Client: The target is a surface-adhesin E family protein from Pseudomonadota: MLRHVAIACVSLLCAGAAWSDEWFTVHGYPNQPEDDLVEVNPTAVDMSGQQVVSLRVSRKNVRTSFQGHRYRSYFGTAVIDCTARRGWYLANRYYRQPMWGGPVTAEESFRPGEAPVAFKDMPGDAARKIVQAACSRKARS

The starting nanobody, numbered sequentially, is: QVQLVESGGALVQPGGSLRLSCAASGFTSSILVVRWYRQAPGKEREWVAGMLVASGRTSYEDSVKGRFTISRDDARNTVYLQMNSLKPEDTAVYYCNVISERDYWGQGTQVTVSS

Folding the sequences together gives this model.
Amino acid sequence: MLRHVAIACVSLLCAGAAWSDEWFTVHGYPNQPEDDLVEVNPTAVDMSGQQVVSLRVSRKNVRTSFQGHRYRSYFGTAVIDCTARRGWYLANRYYRQPMWGGPVTAEESFRPGEAPVAFKDMPGDAARKIVQAACSRKARS
Amino acid sequence: QVQLVESGGALVQPGGSLRLSCAASGFTSSILVVRWYRQAPGKEREWVAGMLVASGRTSYEDSVKGRFTISRDDARNTVYLQMNSLKPEDTAVYYCNVISERDYWGQGTQVTVSS
């Protein structure tokens, strides 16, 4: 048998239950750790009628966060307004290494509406694609 | 069209003060984040100060903390950087950066601190 029930299947032939914890790549390639990578997990969390997503971002170059922390990668959560087509960070955890390597070196938290999800300096129009991914998966909102 | 116009850069002696301005115009969406960056000759552009406009929260790079102050005049859509106790290592082109529906950058203003 598999390491666990459903495993090989699964990998292989599980009872058809789909998990909502999958990451979708909206920019870059996961096996290229020195390049920009943007991935989204469109978590179906309703916070006062708004969609919340998880984001993970690895950057080709060192960047400076909203409040001055240097980083190469971060995990974040953001609320997405599908009508206005904007996202707003709620919380970010930053890493000095790409691909979320090593320890978290800084954290930032925000009120909705103060820290925009904007990736103009990233190829592939990632901000638009993040909104598109979140809003395409909000069937039960 | 969006315009960011920096001004106020000058030649000043060590210990002096300058106030940089960044006049923002043409925005159809709210200005959400304002930042100042600088680039010294032969160096990479580095972050200096920032403000989250909705909350007024500010932050500063360690080498300027206590000497520089970022502020904003909401009525004029103008961002300021008050620079006090200037040092030769503050010599750089200073850039205004504004986030609204996307990132916008000014063309920069030169600050030179030299005796």

Consultant: All structures and binding outcomes here are computer predictions, not measurements.

Client: What does E101W do in the binder's CDR3?

Consultant: E101 has no steady contact with the target. The variant ranks lower than the starting design, which stays the best so far. The model cannot place it with confidence, so there are no contacts to explain the drop.

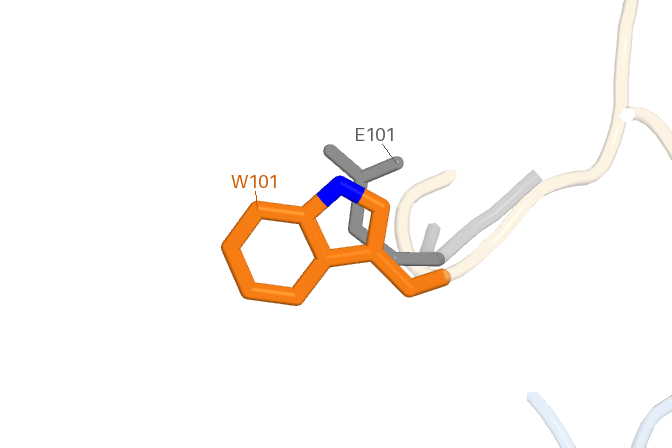
E101W on the earlier pose, with no target residue near enough to draw; close-ups show old side chains in gray, new ones in orange and target residues in blue. The close-ups each come from a single predicted structure, whose polar contacts are dashed; the text goes by what most predictions agree on, which may be fewer bonds.

Client: And I99E, in the same loop?

Consultant: I99 also lacks a steady contact. This variant is predicted to bind much more tightly and becomes the best design so far. E99 only grazes the target's P116, A118 and K120, while binder V33 leaves target F66 and binder R35 comes close to the like-charged K120. An acid may suit the positive charge there, though such light contacts hardly explain so large a gain.

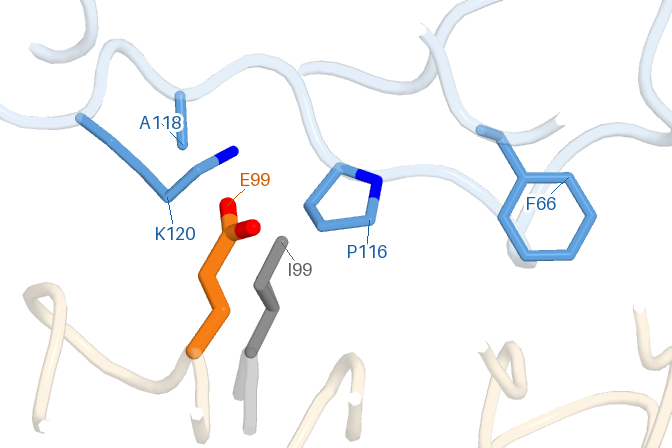
I99E with target F66, P116, A118 and K120.

Client: With E99 kept, what about L52I in CDR2?

Consultant: L52 rests against the target's F66, F110 and E114. Predicted affinity is far lower with isoleucine, and no reliable pose emerges. The two are equally large and hydrophobic, so shape is the likely issue: isoleucine branches next to the backbone and may fit the phenylalanines poorly.

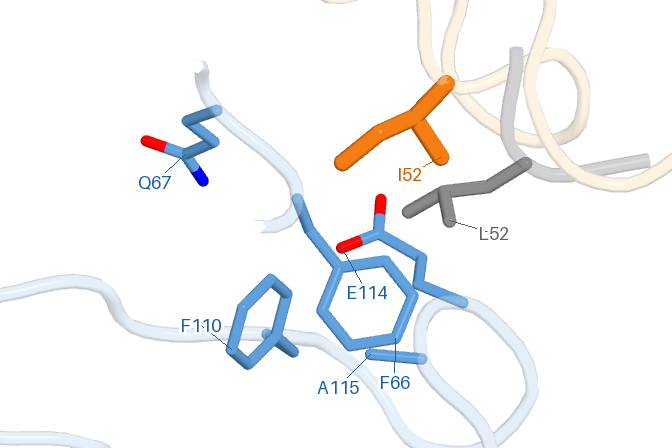
L52I with target F66, Q67, F110, E114 and A115.

Client: How does S59V fare, also in CDR2?

Consultant: S59 lies against target F66 and hydrogen-bonds to its backbone. The edit is expected to reduce affinity sharply, and the pose becomes uncertain. Valine has no hydroxyl to make that bond, and its extra bulk may crowd the target's loop.

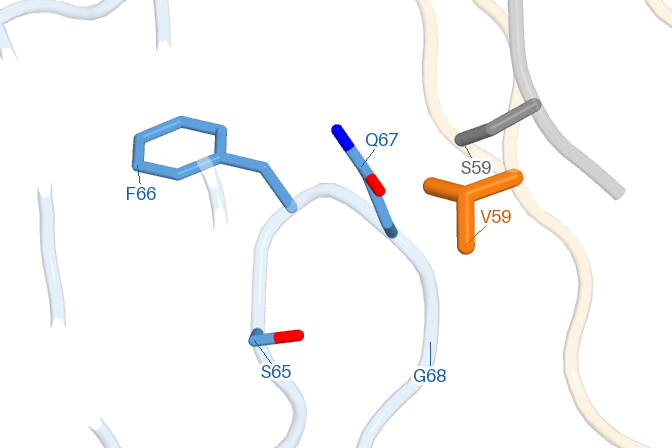
S59V with target S65, F66, Q67 and G68.

Client: What happens with G50F?

Consultant: G50, in CDR2, just brushes target F66. The variant ranks far lower, with no dependable placement. There is probably too little room for a ring between the binder's backbone and the target.

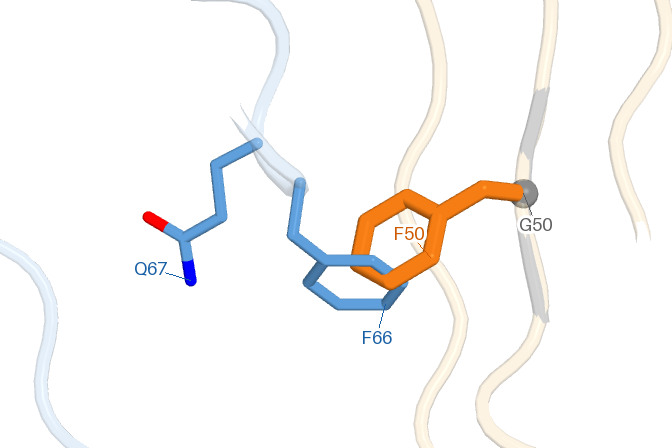
G50F on the earlier pose, with target F66 and Q67.

Client: And R57W, further along CDR2?

Consultant: R57 leans on target F66, hydrogen-bonds to the backbone of S109 and forms a salt bridge with E114. With tryptophan, the binder is predicted to bind much more weakly. No trustworthy pose results, presumably because a neutral, rigid ring cannot replace arginine's charge and reach.

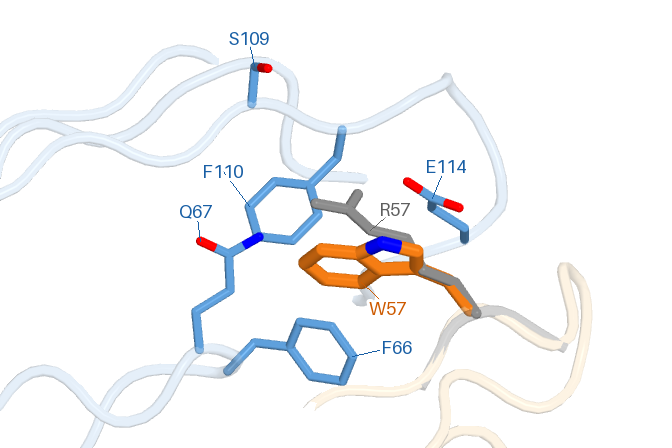
R57W on the earlier pose, with target F66, Q67, S109, F110 and E114.

Client: Back at position 52, what does L52W give?

Consultant: It replaces the leucine lying against target F66, F110 and E114, and predicted affinity is much lower. W52 keeps those partners and adds A115, but the binder shifts. Its V33 and R35 gain contacts with F66 and its E99 pairs with K120, while V33 leaves P116 and framework W47 leaves T64. Taken with L52I, this suggests a site fitted to leucine's shape, where touching more residues need not help.

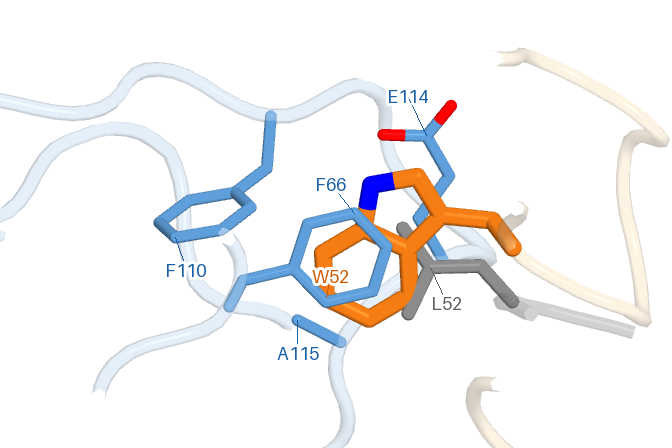
L52W with target F66, F110, E114 and A115.

Client: What about R102G in CDR3?

Consultant: In the best design so far, R102 has no steady partner. The variant ranks higher and is carried forward. G102 has no steady partner either, but binder L32 now meets target W88, binder S59 loses its packing on F66, and binder D103 no longer sits near the like-charged D121. Removing a bulky positive side chain may let the loop settle better near the target's K120.

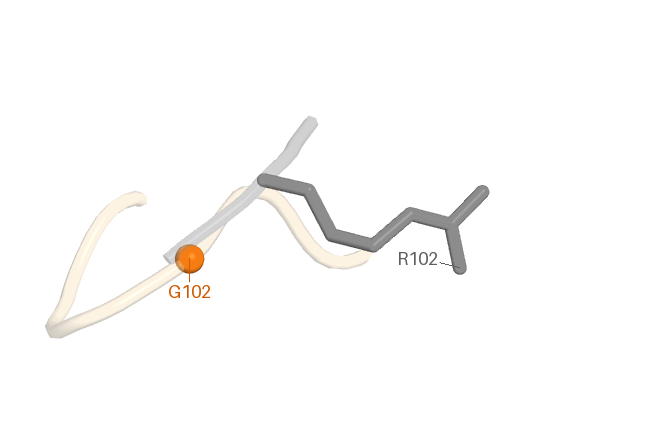
R102G, with no target residue near enough to draw.

Client: From the design with I99E+R102G, how does D103E do?

Consultant: D103, in CDR3, lies against target K120 and forms a salt bridge with it. The edit is expected to reduce affinity. E103 still touches K120, but the bridge is gone, as is a hydrogen bond from binder N97 to that lysine. One extra methylene seems to put the charge in the wrong place.

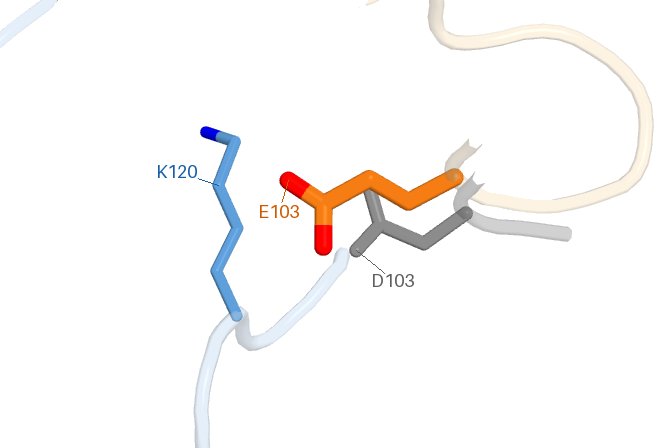
D103E with target K120.

Client: And L32N, in CDR1?

Consultant: L32 sits against the target's R86, W88 and P116. The variant is predicted to bind more weakly. N32 keeps W88 and P116 but loses R86, and a small polar amide probably covers those rings less well than a hydrophobic side chain.

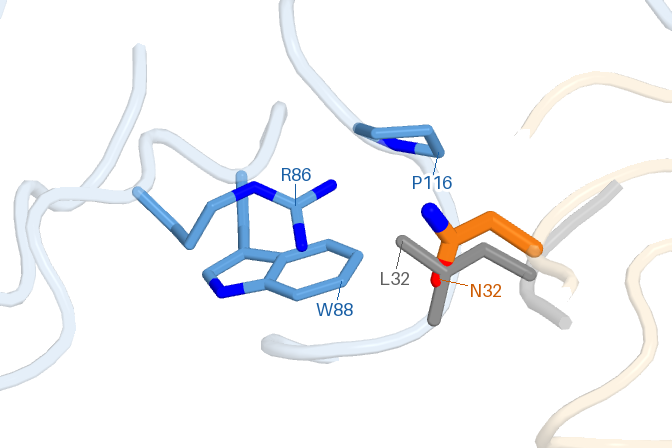
L32N with target R86, W88 and P116.

Client: What does L52I do now that G102 is in place?

Consultant: Here L52 contacts target F66, F110, E114 and A115. Isoleucine again ranks far lower and leaves the pose unresolved. The same result in a second background supports the idea that branching matters at this position.

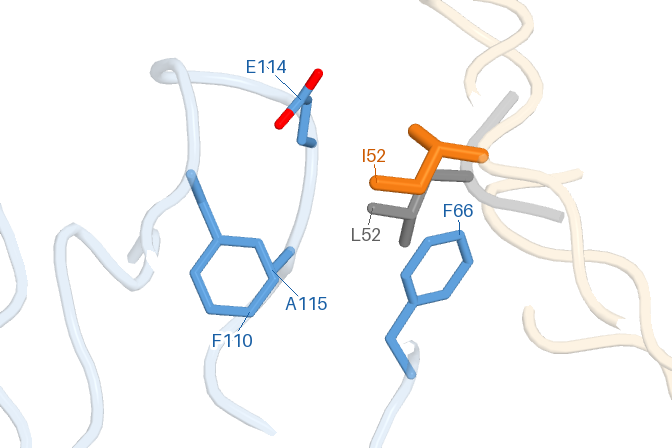
L52I with target F66, F110, E114 and A115.

Client: How about E99Y?

Consultant: In the best design so far, E99 forms a salt bridge with target K120. Predicted affinity falls steeply with tyrosine. Y99 makes no steady contact, much like the original isoleucine, which points to the negative charge as the useful feature.

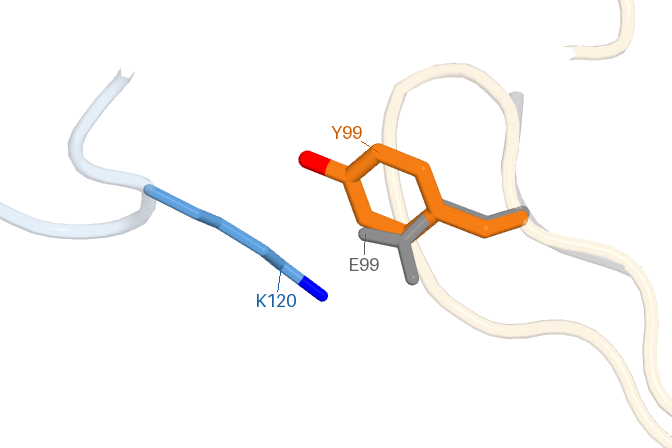
E99Y with target K120, the old binder laid onto the new pose.

Client: And G102E?

Consultant: G102 has no steady contact with the target. The variant ranks about the same, so glycine stays. E102 finds no partner either. Since both residues serve, the earlier gain probably comes from losing arginine more than from glycine's flexibility.

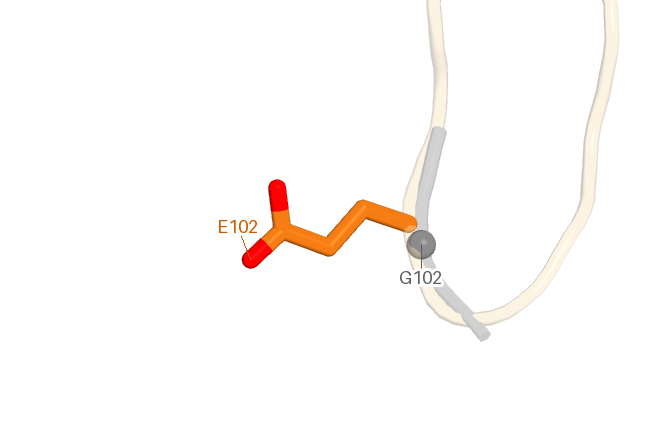
G102E, with no target residue near enough to draw.

Client: What comes of D103S?

Consultant: It replaces the aspartate that touches and pairs with target K120. The variant is predicted to bind far more weakly. S103 still touches the lysine but has no charge to offer. Glutamate costs less than serine here, so both charge and length appear to count.

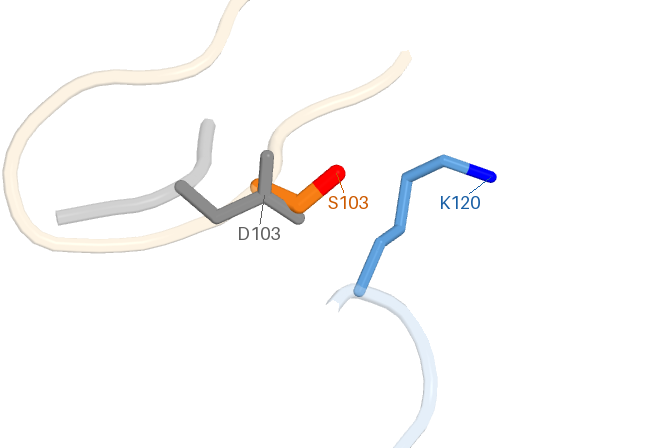
D103S with target K120.

Client: What does L32F change?

Consultant: L32 is the CDR1 residue against target R86, W88 and P116. Predicted affinity is essentially unchanged, and leucine is kept. F32 meets the same partners. Set beside the asparagine result, this suggests that the patch favors a hydrophobic residue without being strict about its shape.

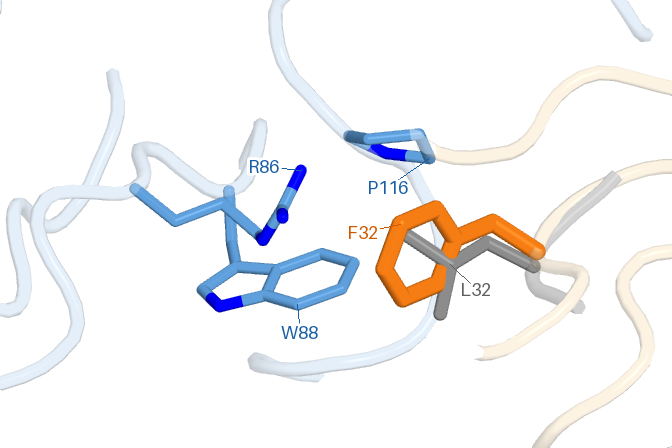
L32F with target R86, W88 and P116.

Client: And E99L?

Consultant: This replaces the glutamate paired with target K120. It ranks far lower, and the model finds no convincing pose. Isoleucine, tyrosine and leucine all trail glutamate here, most likely because none carries its charge.

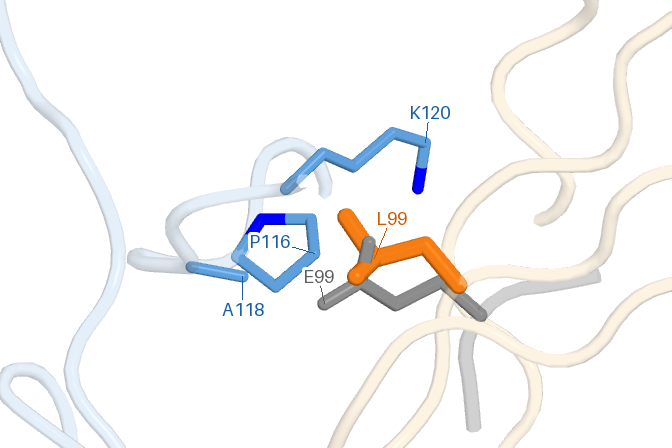
E99L on the earlier pose, with target P116, A118 and K120.

Client: How does R57Q compare?

Consultant: R57 bonds to the backbone of target S109 and pairs with E114. The edit is expected to reduce affinity greatly, and the binder's placement is uncertain. Glutamine can form hydrogen bonds but is shorter and neutral. As with tryptophan, what seems to be missing is a long, positive side chain.

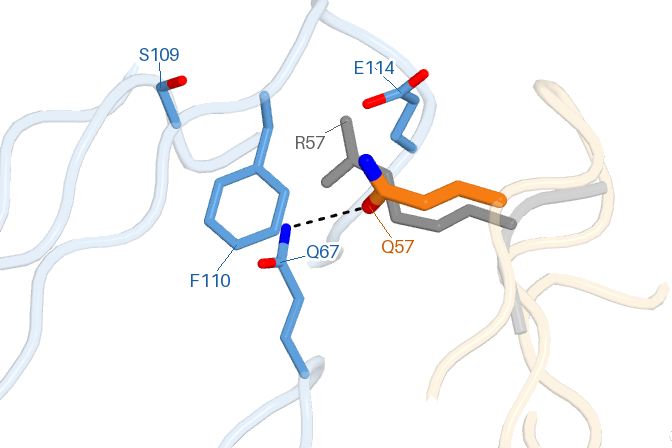
R57Q with target Q67, S109, F110 and E114.

Client: What does E101W do alongside I99E+R102G?

Consultant: Here E101 only grazes target R86. The variant is predicted to bind far more tightly and becomes the best design so far. The pose shifts, and W101 nestles among the target's D36, V38, R59, A118, D121, M122 and P123, with its backbone hydrogen-bonded to R59 and R63. Binder R35 and Y37 gain hydrogen bonds to target T64, and R35 no longer sits near K120. Binder L32 trades W88 for A118, and V33 leaves P116.

The indole probably fills a partly hydrophobic pocket, and removing an acid may help near D36 and D121. The same edit lowers the starting design's rank, so its benefit seems to depend on I99E, R102G or both; these variants cannot say which.

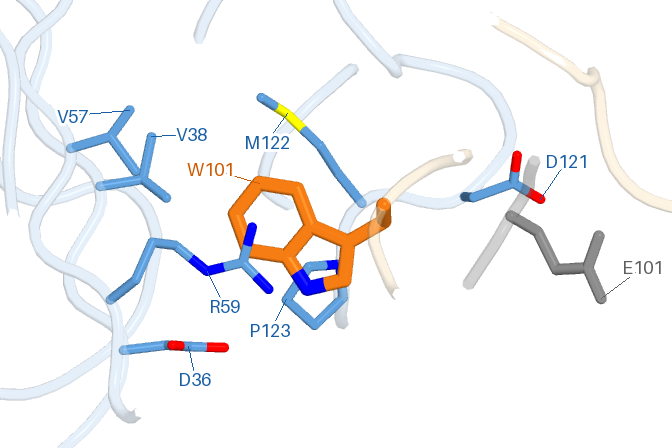
E101W with target D36, V38, V57, R59, D121, M122 and P123, the old binder laid onto the new pose.

Client: Which design is best overall?

Consultant: The one with I99E+E101W+R102G, which ranks far above the start and has a confidently predicted interface. Its sequence is: QVQLVESGGALVQPGGSLRLSCAASGFTSSILVVRWYRQAPGKEREWVAGMLVASGRTSYEDSVKGRFTISRDDARNTVYLQMNSLKPEDTAVYYCNVESWGDYWGQGTQVTVSS

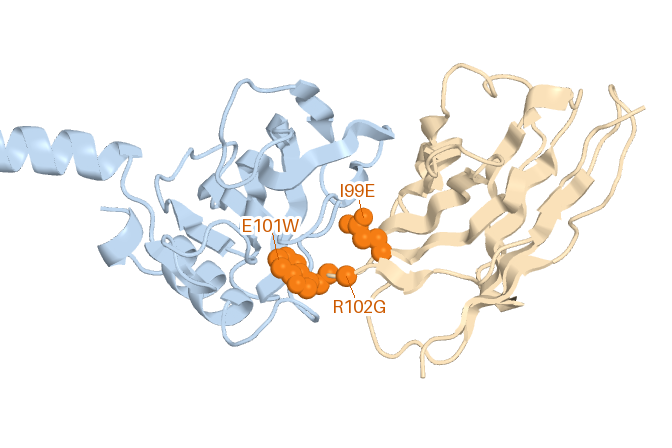
The final complex, with the target in pale blue, the binder in pale orange and the side chains that differ from the start as orange spheres.

Client: So what does this target want from a binder?

Consultant: The predictions favor a CDR2 that stays closely fitted around the target's F66, F110 and E114. That means leucine at binder position 52, a long positive arginine at 57 for E114 and the S109 backbone, a small hydroxyl at 59 for the F66 backbone, and glycine at 50.

In CDR3 they favor glutamate at 99 and aspartate at 103. These acids pair with target K120 before the last pose shift and with R63 after it, and their substitutions are all judged in the earlier arrangement. With E99 and G102 present, tryptophan at 101 is favored for the pocket by target V38, M122 and P123. In CDR1, a hydrophobic residue at 32 suits the surface around target P116.

Other modelled contacts are not tested by any edit. Binder T28, S29 and S30 hydrogen-bond to the target's K120 and D121, binder R35, Y37 and W47 meet T64, binder S55 bonds to E114, and binder E44 pairs with R70.

The predictions argue against added bulk or altered branching at the CDR2 positions tried, neutral residues at 57, 99 or 103, a longer acid at 103, a small polar residue at 32, and arginine at 102.